User: The target is Protein C10 from Anaeramoeba flamelloides.

Target sequence: MTQIPELSEEKALEAIKEVIAQFDLTENEEKMKVAKEEAGSDLQKMLQIVMPVAIEIQKPIAKKYGFTEDQLGLTQFTMAIKKWEATNEEIKKYGNQLKAKYMPKMN

Starting minibinder: NEEEEKEKLFKKARFFLMVLDDPEVAEKISGARENIKEAIKALKKNMDKFSPEEQEVLREIIKMLEEILQ

This is the structural model for those sequences.
């Protein structure tokens, strides 16, 4: 019985705030900083170096909210939150913060 | 092998969903627009190799990426 799990607007906001809080933990900030410094703005390096670090940070939150800890489940988790960005400014704000976690430093 | 290539393609699509849903962000990552174009082509070519659940997700990602490229 496989349907794409959904999140209510309230749960989507809670979930993305928890994700951001996890990225903000000192240990995780350092892991992301090191990964981003190594990858720079090179897409293949970001996929190989940055993405695995970010995935591990997000897995426990995705699991808490009912999504499997595999590629499909993590993708569904992302989509379940992003659907609210069009109508919820706070979710959009946190979504932008999350994207910034992946971005290398730019001049 | 084919299964490994399929997994890599899905992983790349997921990355784009996470990071590249905004044209300004796409411009900051080297080769992003070219990789987006190639990924859309590869996803469409290989769509029938994914499960129905994967296809549903991937079609939404393609729609987003096509909007980014406009």

All structures here are modelled, and every binding outcome is a prediction, not a measurement.

The first round swaps binder lysine 11 to glycine and glutamate 53 to glutamine. Lys11 has a backbone hydrogen bond with target Gln71, while Glu53 hydrogen-bonds to target Thr2 and touches Leu72. True or false: the variant binds less tightly than the starting design.

Model: False; predicted binding is roughly equal. Both new residues only graze the target, but binder Glu7 and Arg14 gain hydrogen bonds to target Gln71 and Gln58, which may compensate. The starting design remains the current lead.

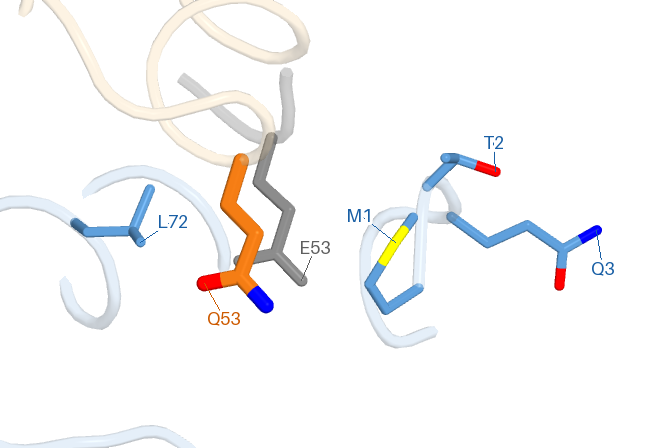
Glutamate 53 to glutamine, old side chain gray and new orange, with target Thr2 and Leu72 in blue. These views use one predicted model apiece and draw its polar contacts as dashes; the description keeps to bonds found in a majority of the models.

User: Next come glutamate 53 to proline, valine 57 to leucine and methionine 64 to isoleucine, in the binder's fourth helix. Glu53 meets target Thr2 and Leu72, Val57 meets Leu72, Thr75 and Met79, and Met64 has no stable contact. By your best estimate, does this strengthen, weaken or preserve binding?

Model: Strengthens, by this prediction, making it the current lead. Pro53 rests on target Leu72, Leu57 reaches Ile4, Thr75, Gln76 and Met79, and Ile64 also meets Met79. Better nonpolar packing is plausible, though no single swap can be credited.

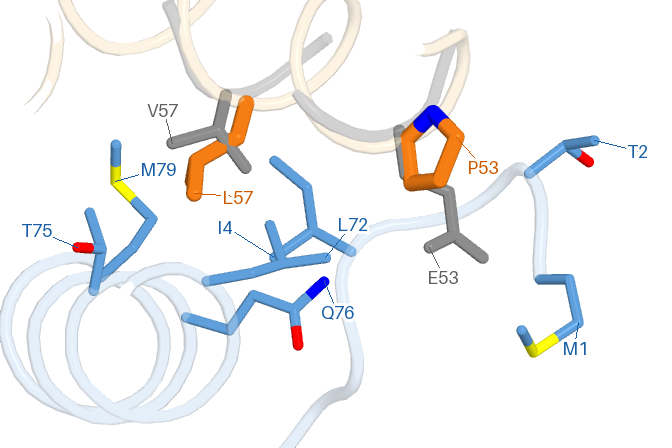
Valine 57 to leucine and glutamate 53 to proline, near target Ile4, Leu72 and Met79.

User: In the binder's first helix, take glutamate 7 to alanine and phenylalanine 10 to isoleucine. Glu7 grazes target Gln71; Phe10 covers Gln71, Leu72 and Thr75. Is this a worse binder than the current lead?

Model: Yes, it is predicted to bind far worse. Ala7 has no stable contact and Ile10 keeps only target Gln71, suggesting that the shorter, branched chain cannot replace the ring.

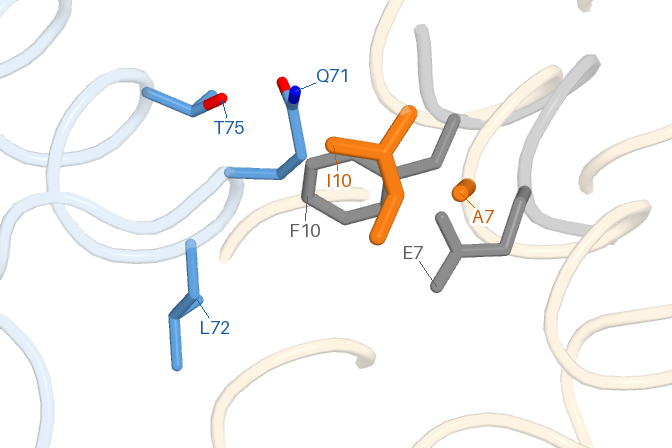
Phenylalanine 10 to isoleucine and glutamate 7 to alanine, near target Gln71, Leu72 and Thr75.

User: Now arginine 14 to glutamate and glutamate 56 to serine. Arg14 lies against target Ile55 and Thr75; Glu56 touches target Ile4 and hydrogen-bonds to Gln3's backbone. Claim: variant and current lead bind about equally. True or false?

Model: False; the modelled variant binds worse. Glu14 hydrogen-bonds to target Thr75 and Thr78 but leaves Ile55, and Ser56 disengages. Binder Met18 and Val19 also lose target Met51, so the new bonds may not repay the lost packing.

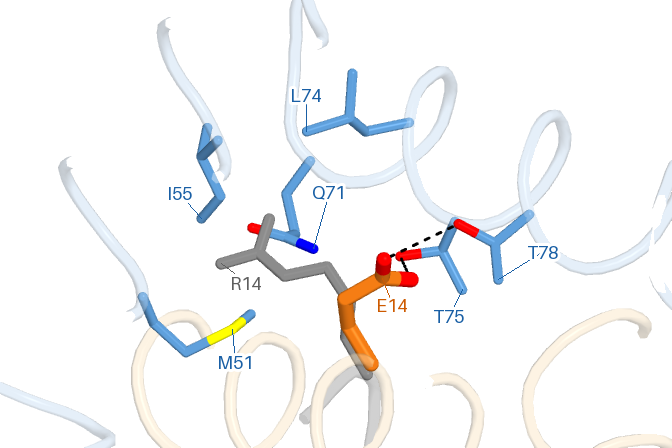
Arginine 14 to glutamate, near target Met51, Ile55, Thr75 and Thr78.

User: Consider leucine 20 to phenylalanine and serine 30 to proline, at binder loop positions that skim target Leu43. Is binding increased, decreased or unchanged?

Model: Increased, in the prediction, and both swaps join the current lead. Phe20 settles against target Leu43, as does binder Phe16, while Pro30 brushes target Ser41 and Leu43. The ring may bury more nonpolar surface, and proline may stiffen its loop.

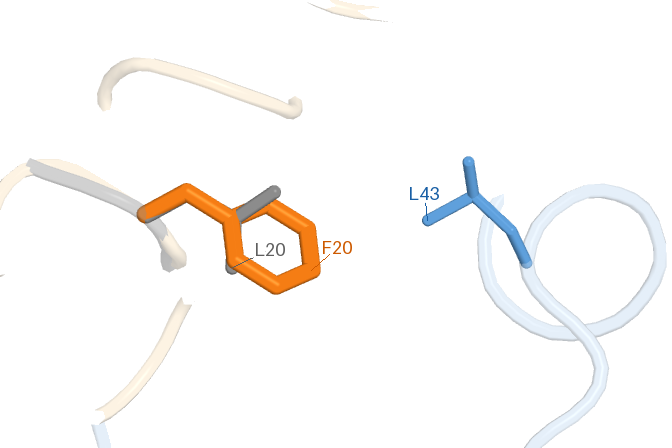
Leucine 20 to phenylalanine, beside target Leu43.

User: This round swaps proline 30 to glutamate and leucine 57 to valine. Pro30 has those light contacts; Leu57 sits on target Thr75, Gln76 and Met79. Is the variant worth pursuing for binding?

Model: No, predicted binding is far worse. Val57 keeps those partners, but Glu30 loses contact, and binder Arg14 and Met18 leave target Ile55. A looser loop or a shifted fit could be responsible.

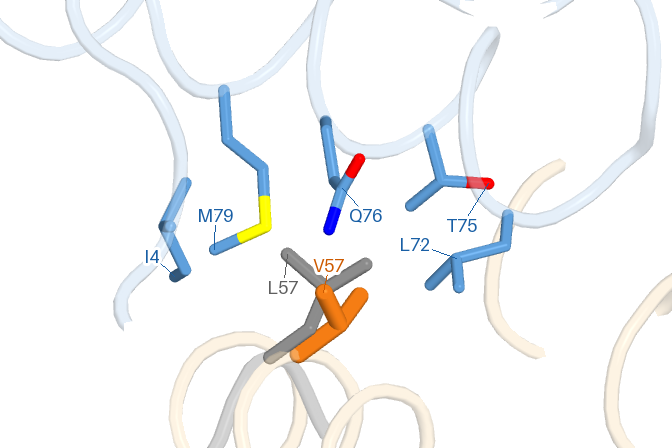
Leucine 57 to valine, near target Thr75, Gln76 and Met79.

User: Take valine 25 to isoleucine and glutamate 56 to asparagine. Val25 touches target Met103; Glu56 meets target Thr2 and Gln3's backbone. True or false: this binds less tightly than the current lead.

Model: False; computed binding is roughly equal, so neither swap is kept. Ile25 adds target Lys99, and Asn56 hydrogen-bonds to target Thr2's backbone. Each apparently does much the same job as before.

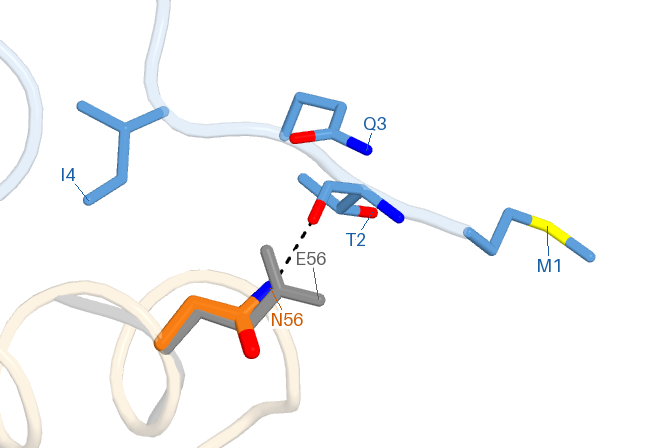
Glutamate 56 to asparagine, near target Thr2 and Gln3.

User: Next are phenylalanine 10 to methionine, glutamate 56 to asparagine and glutamate 60 to tyrosine. Phe10 covers target Gln71, Leu72 and Thr75, Glu56 meets Thr2 and Gln3, and Glu60 skims Ile4 and Met79. Would you estimate stronger, weaker or preserved binding?

Model: Much weaker, by this prediction. Tyr60 meets target Met79, but Met10 misses Leu72 and Asn56 has no stable partner. Since Asn56 is tolerated in the previous round, the other swaps are likelier causes.

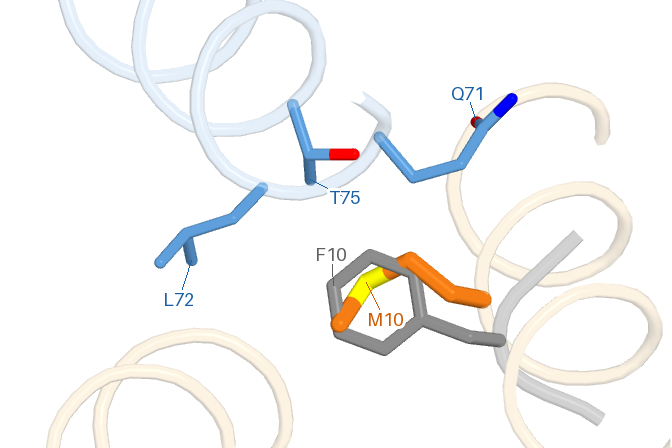
Phenylalanine 10 to methionine, near target Gln71, Leu72 and Thr75.

User: Now leucine 17 to serine, aspartate 21 to tyrosine and glutamate 60 to methionine. Leu17 contacts target Thr78, Met79 and Lys82; Asp21 forms salt bridges with target Lys82 and Lys99; Glu60 skims Ile4 and Met79. Is this worse than the current lead?

Model: Yes, far worse in the model. Ser17 only grazes target Met79, while Met60 lies against it. Tyr21 hydrogen-bonds to target Lys92 but cannot form salt bridges. Losing both charge pairing and leucine's bulk probably outweighs the gains.

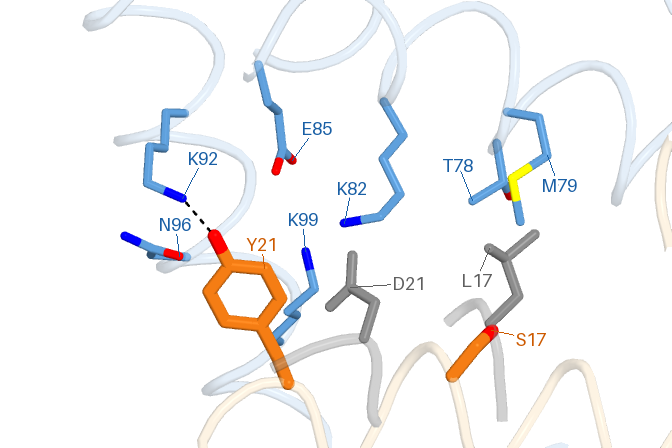
Aspartate 21 to tyrosine and leucine 17 to serine, near target Met79, Lys82, Lys92 and Lys99.

User: Consider phenylalanine 10 to tyrosine, asparagine 35 to phenylalanine and isoleucine 61 to valine. Phe10 covers its usual patch, Asn35 touches target Leu43, and Ile61 brushes Thr75 and Met79. Claim: binding about matches the current lead's. True or false?

Model: False; it is predicted to be far worse. Tyr10 loses target Thr75, while Phe35 and Val61 keep the same partners. The hydroxyl may fit poorly, or Phe35 may crowd binder Phe16, which loses target Leu43.

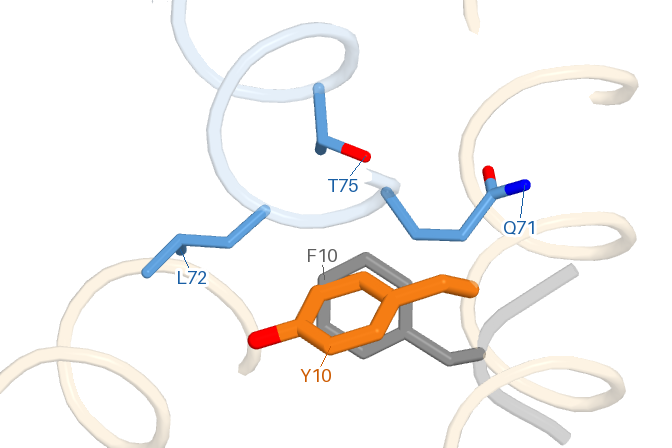
Phenylalanine 10 to tyrosine, near target Gln71, Leu72 and Thr75.

User: This round pairs glutamate 7 to aspartate with phenylalanine 10 to isoleucine. Glu7 skims target Gln71, part of Phe10's patch. Classify binding as increased, decreased or unchanged.

Model: Decreased, as computed. Asp7 still skims target Gln71, while Ile10 again gives up Leu72 and Thr75, pointing to the missing ring.

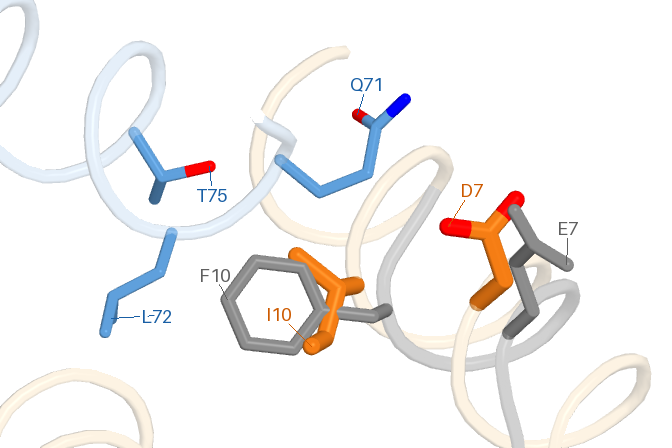
Phenylalanine 10 to isoleucine and glutamate 7 to aspartate, near target Gln71, Leu72 and Thr75.

User: Take leucine 17 to tyrosine, lysine 28 to isoleucine and proline 53 to valine. Leu17 meets target Thr78, Met79 and Lys82, Lys28 meets Met103, and Pro53 now grazes Leu72. Is this worth pursuing?

Model: No, it is expected to bind far worse. Tyr17 keeps its partners, Ile28 adds target Met106, and Val53 presses on Leu72. Those contacts do not explain the drop, though binder Phe10 losing target Leu72 hints at a disturbed fit.

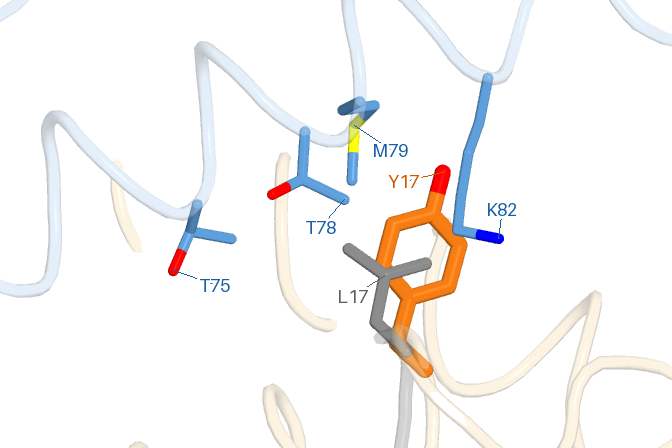
Leucine 17 to tyrosine, near target Thr78, Met79 and Lys82.

User: Next are phenylalanine 10 to glutamine, arginine 14 to serine and methionine 18 to tryptophan. Phe10 and Arg14 share target Gln71 and Thr75; Met18 touches target Met51, Ile55 and Tyr102. True or false: this binds less tightly than the current lead.

Model: True, far less tightly by prediction. Gln10 only skims its patch, Ser14 keeps just target Thr75, and Trp18 moves to target Ile16, Thr78, Lys82 and Leu98. That relocation seemingly cannot replace the first helix's lost packing.

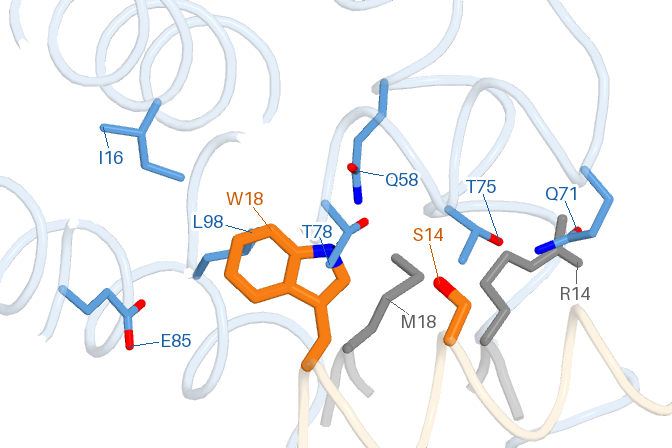
Methionine 18 to tryptophan and arginine 14 to serine, near target Ile16, Thr75, Thr78 and Leu98.

User: Now phenylalanine 10 to tryptophan and glutamate 60 to lysine. Phe10 covers target Gln71, Leu72 and Thr75; Glu60 brushes Ile4 and Met79. What is your estimate: strengthens, weakens or preserves?

Model: Weakens greatly, by this prediction. Both positions keep their partners, but binder Met18 loses target Met51 and Ile55. The larger ring may displace the helix, though the charge reversal could also matter.

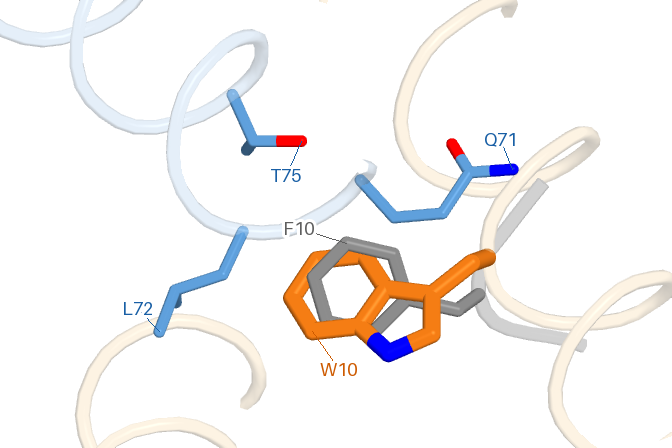
Phenylalanine 10 to tryptophan, near target Gln71, Leu72 and Thr75.

User: Consider phenylalanine 10 to methionine and isoleucine 29 to valine. Phe10 holds that same patch; Ile29, in a binder loop, touches target Ser41, Leu43, Met46, Met103 and Pro104. Is this a worse binder?

Model: Yes, modelled binding is worse. Met10 loses target Leu72 and Val29 retains only Met103, so both smaller side chains probably leave gaps.

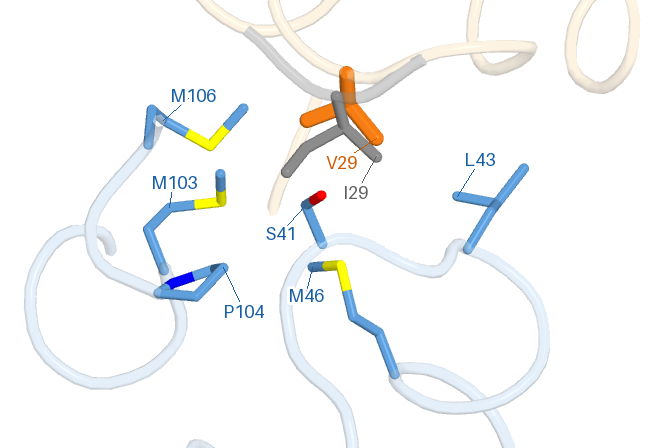
Isoleucine 29 to valine, near target Leu43, Met46 and Met103.

User: This round swaps lysine 11 to threonine and phenylalanine 15 to methionine. Lys11 has a backbone hydrogen bond with target Gln71; Phe15 nestles among target Leu43, Met46, Leu47 and Met51. Claim: binding stays about equal. True or false?

Model: False; predicted binding is far worse. Thr11 adds a hydrogen bond to target Gln71 and Met15 keeps the ring's partners, so the contacts give no clear explanation. Flexible methionine may fill that space less well.

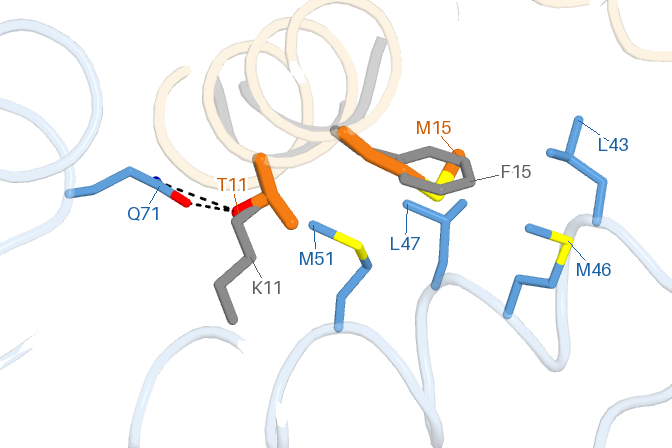
Phenylalanine 15 to methionine and lysine 11 to threonine, near target Leu43, Met46, Met51 and Gln71.

User: Take asparagine 35 to serine and isoleucine 68 to valine. Asn35, in the binder's third helix, touches target Leu43; Ile68 has no stable contact. Is binding increased, decreased or unchanged?

Model: Increased, as modelled, making this the current lead. Ser35 only brushes target Leu43 and Val68 stays off the interface. The contacts do not explain the gain, though serine might ease crowding.

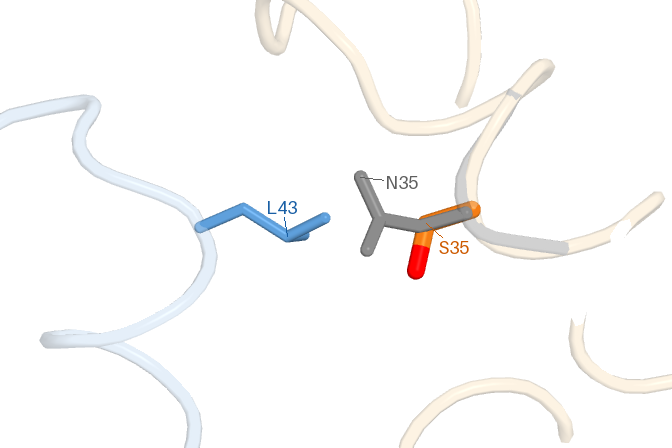
Asparagine 35 to serine, beside target Leu43.

User: On this lead, consider phenylalanine 10 to methionine and isoleucine 29 to valine again. Phe10 still covers the target's Leu72 patch, and Ile29 still bridges target Leu43 and Met103. Is the variant worth pursuing?

Model: No, it is predicted to bind far worse. Met10 keeps only target Thr75 and Val29 only Leu43, again suggesting underfilled sites.

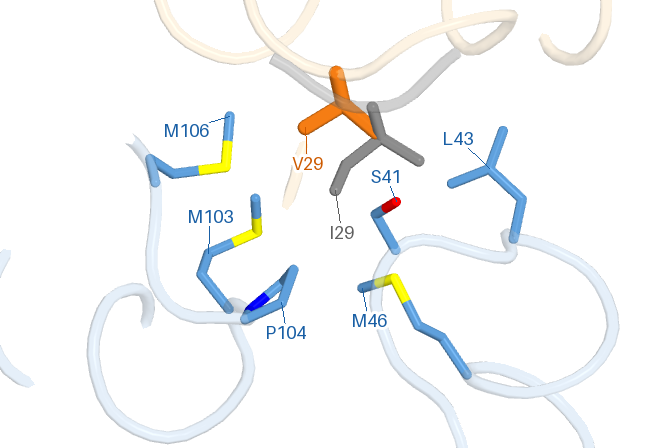
Isoleucine 29 to valine, near target Ser41, Leu43, Met103 and Pro104.

User: Which design is best overall?

Model: The one carrying Phe20, Pro30, Ser35, Pro53, Leu57, Ile64 and Val68. It is predicted to bind far better than the start, with a confidently modelled interface.

Final sequence: NEEEEKEKLFKKARFFLMVFDDPEVAEKIPGARESIKEAIKALKKNMDKFSPPEQELLREIIKILEEVLQ

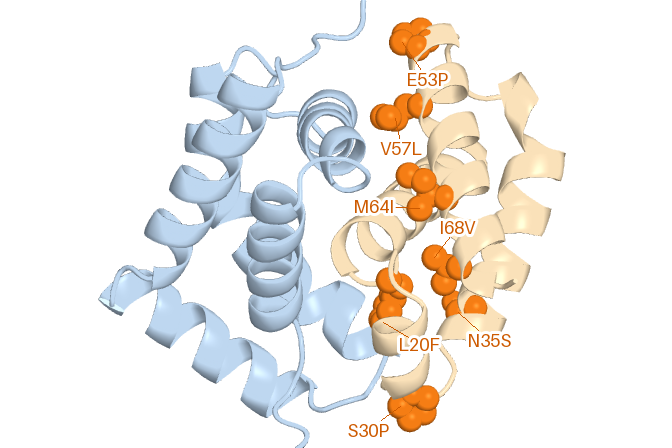
The final complex, target pale blue and binder pale orange, with side chains changed from the start as orange spheres.

User: What does this target want from a binder?

Model: The predictions favor closely fitted nonpolar side chains, although swaps always come in groups, so individual roles are inferred. On the binder's first helix, Phe10 covers target Gln71, Leu72 and Thr75, Phe15 fills the patch around target Met46, Leu17 meets target Met79, and Arg14 and Met18 reach target Ile55.

Elsewhere they favor binder Phe20 and Ile29 against target Leu43, with rigid Pro30 and small Ser35 nearby. Binder Pro53, Leu57 and Ile64 supply nonpolar contact from target Leu72 to Met79, and the binder's acidic Asp21 pairs with target Lys82 and Lys99.

They disfavor replacing binder Phe10, even with another aromatic, shrinking Phe15 or Ile29, putting bulky rings at positions 17 or 18, and trading packing or salt bridges for new hydrogen bonds.